# Engineering an antibody Fv against a DUF7344 domain-containing protein

The target was a DUF7344 domain-containing protein from Halobacteria.

Target sequence: MADDRFYRALASSHRRRLLYYLLDHEETTVEELASVLSGWEATTAGTMYETEDRSALRLRLLHSHLPQLAETGLITYDSNAGTVRLEPLHPRVTHVIQQSVEAERPEGLG

Starting Fv, numbered sequentially along each chain: VH: EVQLVQSGAEVKKPGSSVKVSCKASGYTIANYMTHWVRQAPGQSLEWIGYIFAGLGLLDYNQKFKNRATLTVDNPTNTAYMELSSLRSEDTAFYYCVNAFDEVEYWGQGTLVTVSS VL: DIQLTQSPSTLSASVGDRVTITCRASESIYKYRINFLTWFQQKPGKAPKLLMYAADKLQSGVPSRFSGSGSGTEFTLTISSLQPDDFATYYCQQDYKLPYSFGQGTKVEVK

Folding the sequences together gives this model.
């Protein structure tokens, strides 16, 4: 129980948004994640889409975010298929993911 | 090994405040969501709010929003719940709860009695 | 806010009986393929004990005579063969959206 894997997973805005996206989609690809997350960043920052940001984000997904999330058991990453799948989560973990992303958005309060 | 130990029972007068402590051992409290729940004698449970200090997240049941304050003191690994403007209806057992992942730990409960 | 209504409020039973407790939510608490419904057991003078989460998933260390079912707005906790240790009050809780809320409780007592 001294495992703080959940806290570490949520310490990055990209990992929070990645997990949030997977709540609705369950499974996706690295390419789709790169596109979704880069578009998310551009929208919230008030800047237009940047091509370098997507390419850099794709590399960070492959080398940092996906390995960290897979190590904590929150996702399964199949490098051969290029797919990312959300593992079954406790409902309260799901709620924290929702709350952490909702707190980021100026207009996200429904 | 994981344990949540709360402060002792309190008797308070209407209009005063109470601050209940919840000391964690076996883990770092700021890295987890801590909920506060109360139960009036003979009644069901009522959610007060949560704090996730490490992520800066905090929210309250609107019923308590102007009277409850949740904090975490990192050096002592202790969560606090303060309730102000106490009334007789606030007489209850107050619990801190680490409700994270597959395991849920509850403090032993703190009886707060509000009487004149 | 989401209201949870349990039935019955009190249930008299004997050791060996099959016990069924129902919890109804005022709106669906199903999303992300999860039912956000938790069951607790509470004995006098003790903190509540987690029995089940996600409606039908048994908490580690809880006897297999406990089971849960249901989806959306209607949920059931079943004790297949009541034991002396099972006389207690049972609460359902939703953790779908804030504020979290609890059912009013079902007291299972000796017949």
């Amino acid at each position: 129980m001294a495992d703080d894997r959940f806290y570490r997973a949520l310490a990055s805005s990209h990992r929070r948004r990645l997990l949030y996206y997977l709540l609705d989609h369950e499974e996706t690809t690295v390419e789709e994640l790169a596109s979704v997350l880069s578009g998310w960043e551009a929208t919230t920052a008030g800047t237009m889409y940047e091509t370098e940001d997507r390419s850099a984000l794709r590399l960070r997904l492959l080398h940092s975010h996906l390995p960290q999330l897979a190590e904590t058991g929150l996702i399964t990453y199949d490098s051969n298929a290029g797919t990312v799948r959300l593992e079954p989560l406790h409902p309260r973990v799901t709620h924290v993911i929702q709350q952490s992303v909702e707190a980021e958005r100026p207009e996200g309060l429904g | 090994e994981v344990q949540l130990v709360q402060s002792g029972a309190e008797v308070k007068k209407p209009g005063s405040s109470v601050k209940v402590s919840c000391k964690a051992s076996g883990y770092t409290i700021a890295n987890y969501m801590t909920h506060w729940v109360r139960q009036a004698p003979g009644q069901s449970l009522e959610w007060i709010g949560y704090i996730f200090a490490g992520l800066g997240l905090l929210d309250y049941n609107q019923k308590f929003k102007n009277r409850a304050t949740l904090t975490v003191d990192n050096p002592t690994n202790t969560a606090y719940m303060e309730l102000s403007s106490l009334r007789s209806e606030d007489t209850a057992f107050y619990y801190c709860v680490n409700a994270f992942d597959e395991v849920e730990y509850w403090g032993q409960g703190t009886l707060v009695t509000v009487s004149s | 806010d989401i209201q949870l209504t349990q039935s019955p409020s009190t249930l008299s039973a004997s050791v060996g009986d099959r016990v069924t407790i129902t919890c109804r939510a005022s709106e669906s608490i199903y999303k992300y393929r999860i039912n956000f419904l938790t069951w607790f057991q509470q004995k006098p003078g003790k903190a509540p004990k987690l029995l089940m989460y996600a409606a039908d998933k048994l908490q580690s260390g809880v006897p297999s005579r406990f089971s849960g079912s249901g989806s959306g707005t209607e949920f059931t906790l079943t004790i297949s063969s009541l034991q002396p240790d099972d006389f207690a009050t049972y609460y359902c809780q939703q953790d779908y959206k804030l504020p979290y809320s609890f059912g009013q409780g079902t007291k299972v007592e000796v017949k």

Every structure here was computed, and every statement about binding is a prediction drawn from those structures rather than a measurement.

## Round 1: VH G54K and F100E

Here VH G54K and F100E together sharply lowered predicted binding. In the starting design, which served as the first template, VH G54 only grazed target Y7, and VH F100 only grazed target M1. The variant could not be placed reliably on the target, so its contacts were unknown. New charges near a largely nonpolar surface may have been costly, but neither swap could be blamed individually. Both were dropped.

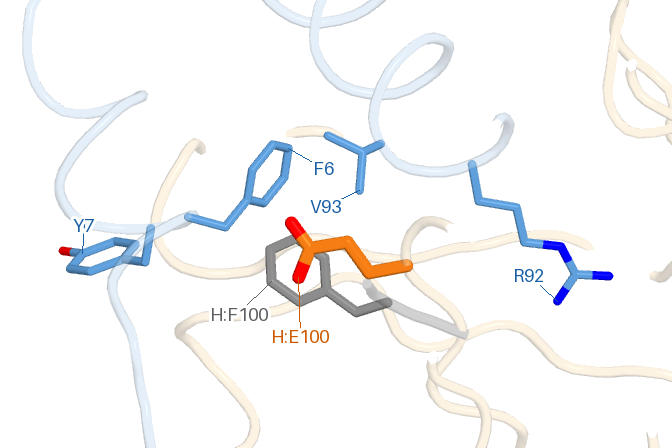
VH F100E near target F6, Y7, R92 and V93, with the variant laid onto the earlier pose (old side chain gray, new one orange, target residues blue). Throughout, dashed lines are the polar contacts of just the one model drawn; the description keeps to bonds found in a majority of the models.

## Round 2: VH L57D and F100I

VH L57D with F100I left the Fv a far weaker predicted binder. VH L57 had rested against target S100, while VH F100 had contributed little direct contact. Again, no dependable binding arrangement emerged. Aspartate may have been a poor substitute for leucine's nonpolar surface, or the branched isoleucine may have disturbed CDR-H3. The template was unchanged.

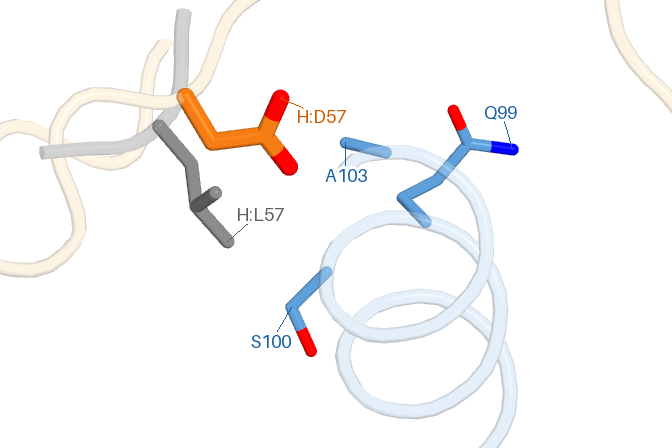
VH L57D beside target Q99, S100 and A103.

## Round 3: VH L58I

This round examined VH L58I, and predicted binding was essentially unaffected. Neither leucine nor isoleucine at this CDR-H2 position made lasting contact with the target, which probably explains why exchanging the isomers mattered so little. The swap was not kept.

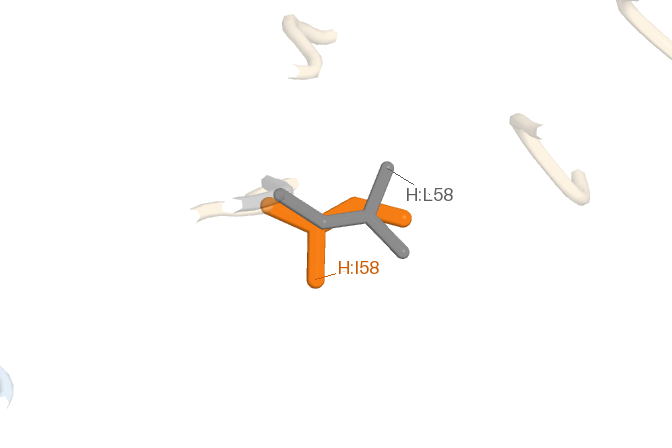
VH L58I, with no target residue close enough to be drawn.

## Round 4: VH N31A and VL Y32P

Per the model, VH N31A with VL Y32P severely impaired recognition of the target. VH N31 had lain against target Y7. VL Y32, in CDR-L1, had covered target L23, D24, T94 and Q98 and hydrogen-bonded to the last of these.

The variant had no trustworthy pose. Proline lacks tyrosine's aromatic surface and hydroxyl and also constrains the backbone, making it a plausible culprit, although the alanine may have contributed. Both swaps were discarded.

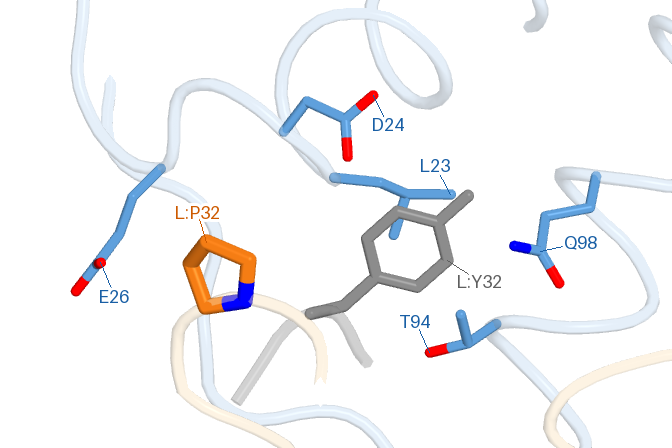
VL Y32P among target L23, D24, E26, T94 and Q98.

## Round 5: VL I34H

Here VL I34H kept predicted binding about steady. The isoleucine had packed against target P91, whereas the histidine hydrogen-bonded to the backbone of target L89. Elsewhere, VH N31 gained contact with target D4, and VH F100 with target V96. These gains seemed only to balance the lost packing, and the template kept its isoleucine.

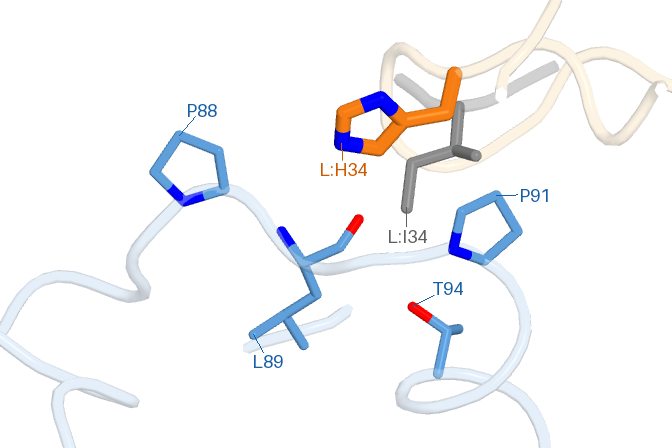
VL I34H near target P88, L89, P91 and T94.

## Round 6: VH G54T and VL R33D, L98V and Y100V

Combining VH G54T with VL R33D, L98V and Y100V left a much weaker binder in the prediction. VL R33 had formed a salt bridge with target E26. VL L98 and Y100 had both pressed against target H95, the tyrosine adding a hydrogen bond, while VH G54 had merely brushed target Y7.

With no reliable structure for the variant, the cause could only be inferred. Aspartate would tend to repel target E26, and the short valines would offer target H95 less surface and no side-chain hydrogen bond. None of the swaps was retained.

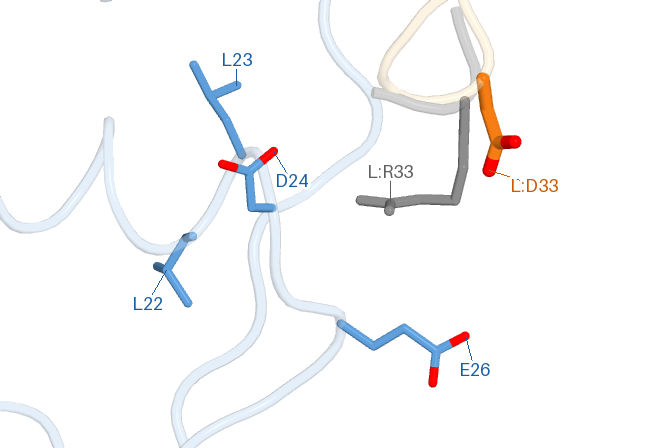
VL R33D near target L22, L23, D24 and E26.

## Round 7: VL Y96F

The swap examined here was VL Y96F, and computed binding stayed about the same. Both rings only skimmed target H95, so the hydroxyl removed from this CDR-L3 position apparently did little at the interface. The template kept its tyrosine.

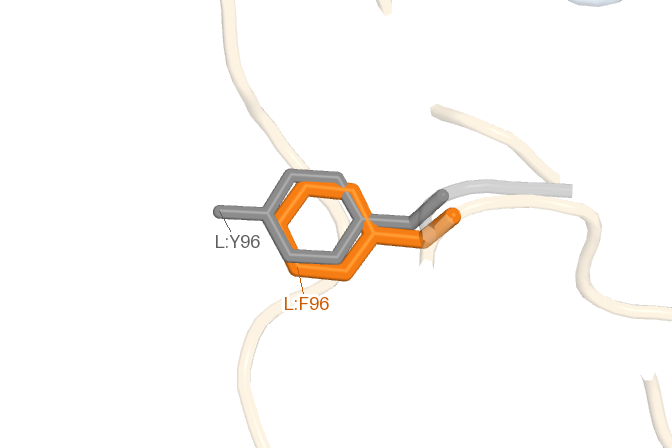
VL Y96F, with no target residue within drawing range.

## Round 8: VL D95Y

Per the model, VL D95Y impaired recognition. The CDR-L3 aspartate had formed a salt bridge with target R92. Tyrosine instead lay against target P91 and H95, with a backbone hydrogen bond to the latter.

VH E102 gained packing with target H90, and VL Y53 with target P91, but VL F36 lost that proline and VL Y32 lost its hydrogen bond to target Q98. The new packing apparently could not repay these losses and the broken charge pair, so the swap was rejected.

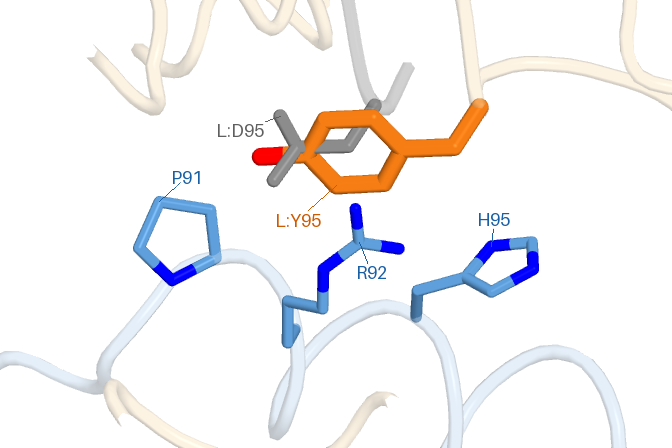
VL D95Y beside target P91, R92 and H95.

## Round 9: VH D101F

Here VH D101F raised predicted binding. The CDR-H3 aspartate had engaged target H90 through a backbone hydrogen bond, an interaction that does not need a charged side chain. Phenylalanine instead packed against target F6. An aromatic ring probably suited this nonpolar patch better than a carboxylate, which is costly to remove from water. The variant became the template.

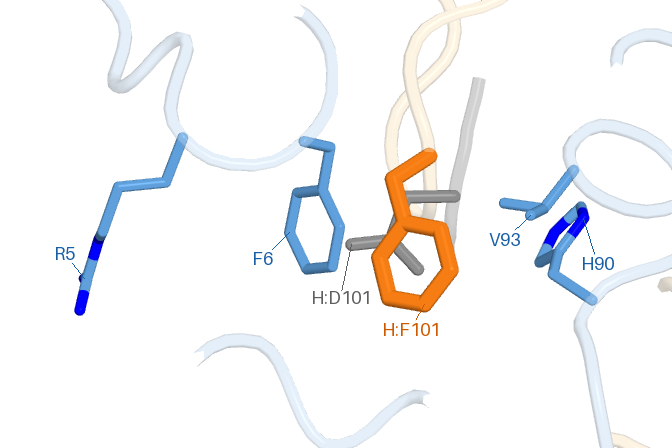
VH D101F near target R5, F6, H90 and V93.

## Round 10: VH A99D and F100L

VH A99D with F100L made the Fv a stronger predicted binder. VH A99 had simply touched target R92, and aspartate preserved that contact while adding a salt bridge. VH F100 had no persistent contact in this template, and the leucine only just reached target A2.

VH F101 also spread onto target L10 and V96, and VH Y32 gained a hydrogen bond to target D4, although VL Y32 stopped packing against target Q98. The salt bridge offered an attractive explanation, but neither swap was tested alone. Both entered the template.

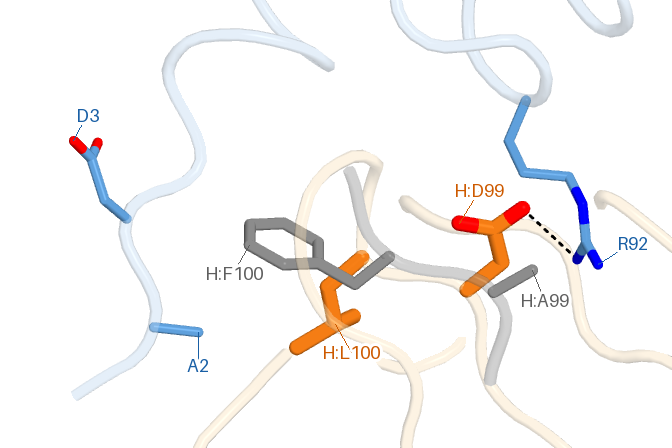
VH A99D and F100L with target A2, D3 and R92.

## Round 11: VH Y32F and L57N

VH Y32F and L57N were examined together, and they diminished predicted binding. VH Y32, in CDR-H1, had hydrogen-bonded to target D4 and the backbone of target D3. Phenylalanine touched both residues but made neither bond. At VH 57, asparagine exchanged leucine's packing against target Q99 and S100 for a hydrogen bond to that serine.

VH L55 gained contact with target L10, while VH F101 lost target V96. The missing hydroxyl, the reduced packing or both could have been responsible. Neither swap was kept.

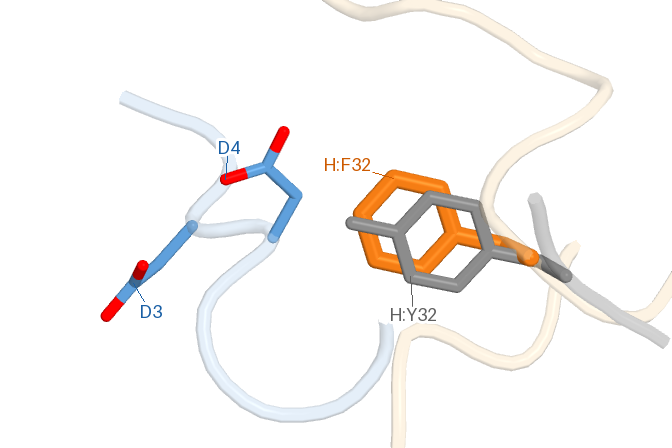
VH Y32F beside target D3 and D4.

## Round 12: VH L58I

Per the model, VH L58I on the updated template left recognition essentially intact. As before, neither side chain held on to the target. VL Y32 regained its packing against target Q98 without evident benefit, and the template stayed as it was.

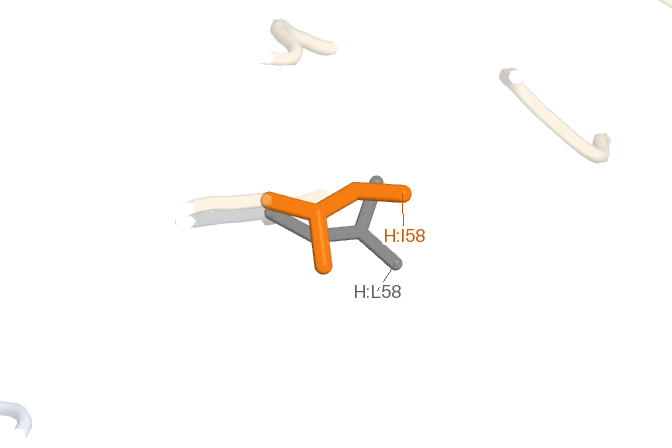
VH L58I, with no target residue near enough to appear.

## Round 13: VH G26S, T28D and L58I and VL D95E

Here VH G26S, T28D and L58I, together with VL D95E, raised predicted binding. VH G26 had shared a backbone-to-backbone hydrogen bond with target A2, which serine did not retain. VH positions 28 and 58 had no stable contacts before or after. The longer VL E95 kept the salt bridge to target R92 but gave up the aspartate's packing there.

Meanwhile, VH F101 gained packing against target R92, and VL Y32 against target Q98. These mixed changes did not clearly explain the improvement or single out a swap. All four were carried into the template.

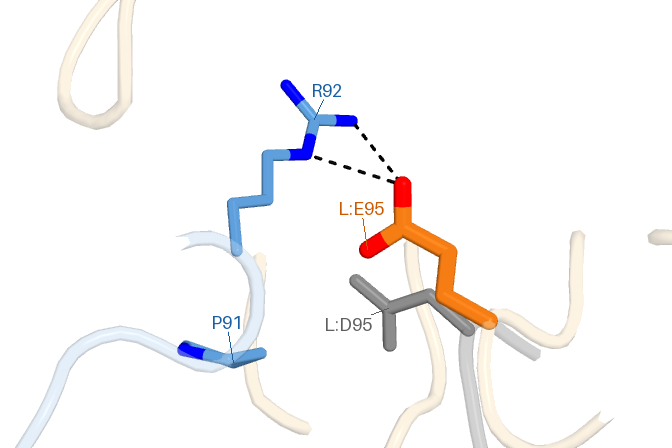
VL D95E beside target P91 and R92.

## Round 14: VH F101D

The reversal VH F101D left the Fv a far weaker predicted binder. The phenylalanine had nestled among target F6, L10, R92, V93 and V96, with its backbone hydrogen-bonded to target H90. Aspartate maintained none of this. VH E102 also lost its salt bridge to target R5 and its contact with target F6, and VH M33 parted from target H95.

A hydrogen bond from VL Y32 to target Q98 and packing of VL E95 against target R92 did not compensate. The loss exceeded the gain in round 9, suggesting that the interface had come to depend on the ring. The template kept phenylalanine.

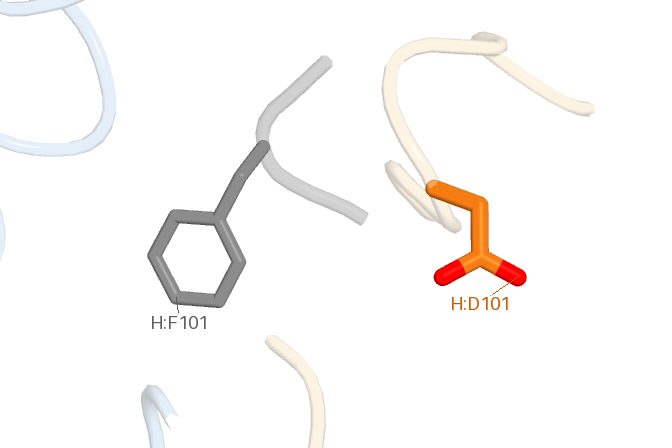
VH F101D, with the old binder laid onto the new pose and no target residue close enough to be drawn.

## Round 15: VH G54W and VL L98E

This round examined VH G54W with VL L98E, and modelled binding was diminished. Where glycine had scarcely reached target Y7, tryptophan packed against target Y7 and A11. However, VH F52 and L55 both lost that tyrosine, and VL Y53 lost target P91. VL L98 had sat against target H95, whereas glutamate only brushed target H95 and Q99.

The bulky ring may have displaced its neighbours, and the glutamate may have sacrificed useful packing, but their effects could not be separated. Both were dropped.

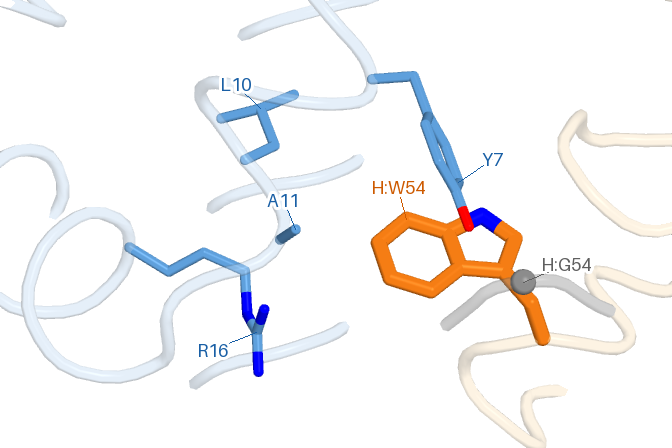
VH G54W near target Y7, L10, A11 and R16.

## Round 16: VL F36M

Per the model, VL F36M impaired recognition. The CDR-L1 phenylalanine had spanned target P91 and T94, while methionine reached only the proline. VH Y50 moved its hydrogen bond from target Q99 to target H95 and packed there as VH M33 lost that contact. VH F101 also lost its backbone bond to target H90. A flat, rigid ring probably supported the interface better than a flexible chain, and the swap was rejected.

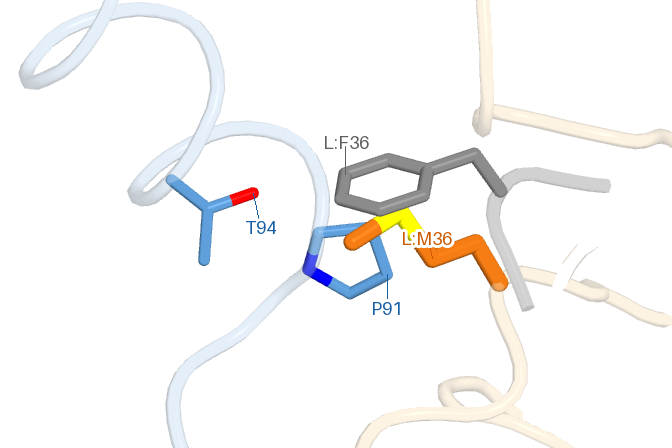
VL F36M beside target P91 and T94.

## What the predictions favor

The best design was the template from round 13, predicted to bind far better than the start. It carried VH G26S, T28D, L58I, A99D, F100L and D101F, plus VL D95E.

Final sequence: VH: EVQLVQSGAEVKKPGSSVKVSCKASSYDIANYMTHWVRQAPGQSLEWIGYIFAGLGLIDYNQKFKNRATLTVDNPTNTAYMELSSLRSEDTAFYYCVNDLFEVEYWGQGTLVTVSS VL: DIQLTQSPSTLSASVGDRVTITCRASESIYKYRINFLTWFQQKPGKAPKLLMYAADKLQSGVPSRFSGSGSGTEFTLTISSLQPDDFATYYCQQEYKLPYSFGQGTKVEVK

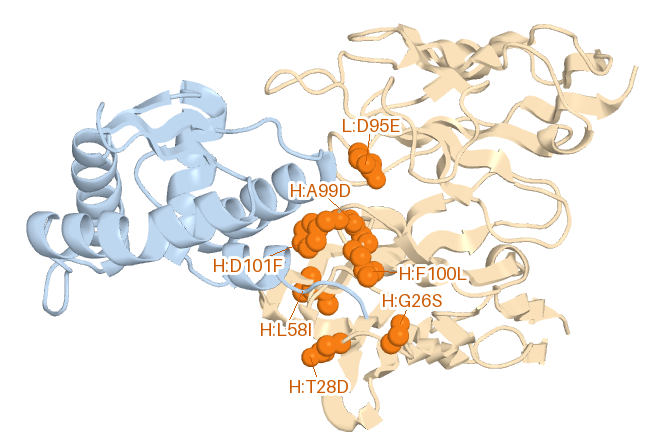
The whole final complex, with the target pale blue, the binder pale orange and side chains that differ from the start as orange spheres.

The predictions favored an aromatic anchor at VH 101, set against target F6, L10, V93 and V96. Beside it, they favored acidic partners for target R92, supplied by VH D99, VH E104 and VL E95. Single swaps supported phenylalanine at VH 101, an acid over tyrosine at VL 95, and a ring at VL 36 across target P91 and T94.

Combined swaps argued less directly for keeping the surrounding contacts. These included tyrosine at VH 32 for target D3 and D4, tyrosine at VL 32 for target L23, T94 and Q98, and a positive charge at VL 33 for target E26. The same held for leucine at VH 57 against target Q99 and S100, and for VL L98 and Y100 around target H95.

The predictions disfavored aspartate at the nonpolar anchor and, more tentatively, larger residues at VH 54. They also cautioned against adding bulk at the expense of an established salt bridge or neighbouring packing.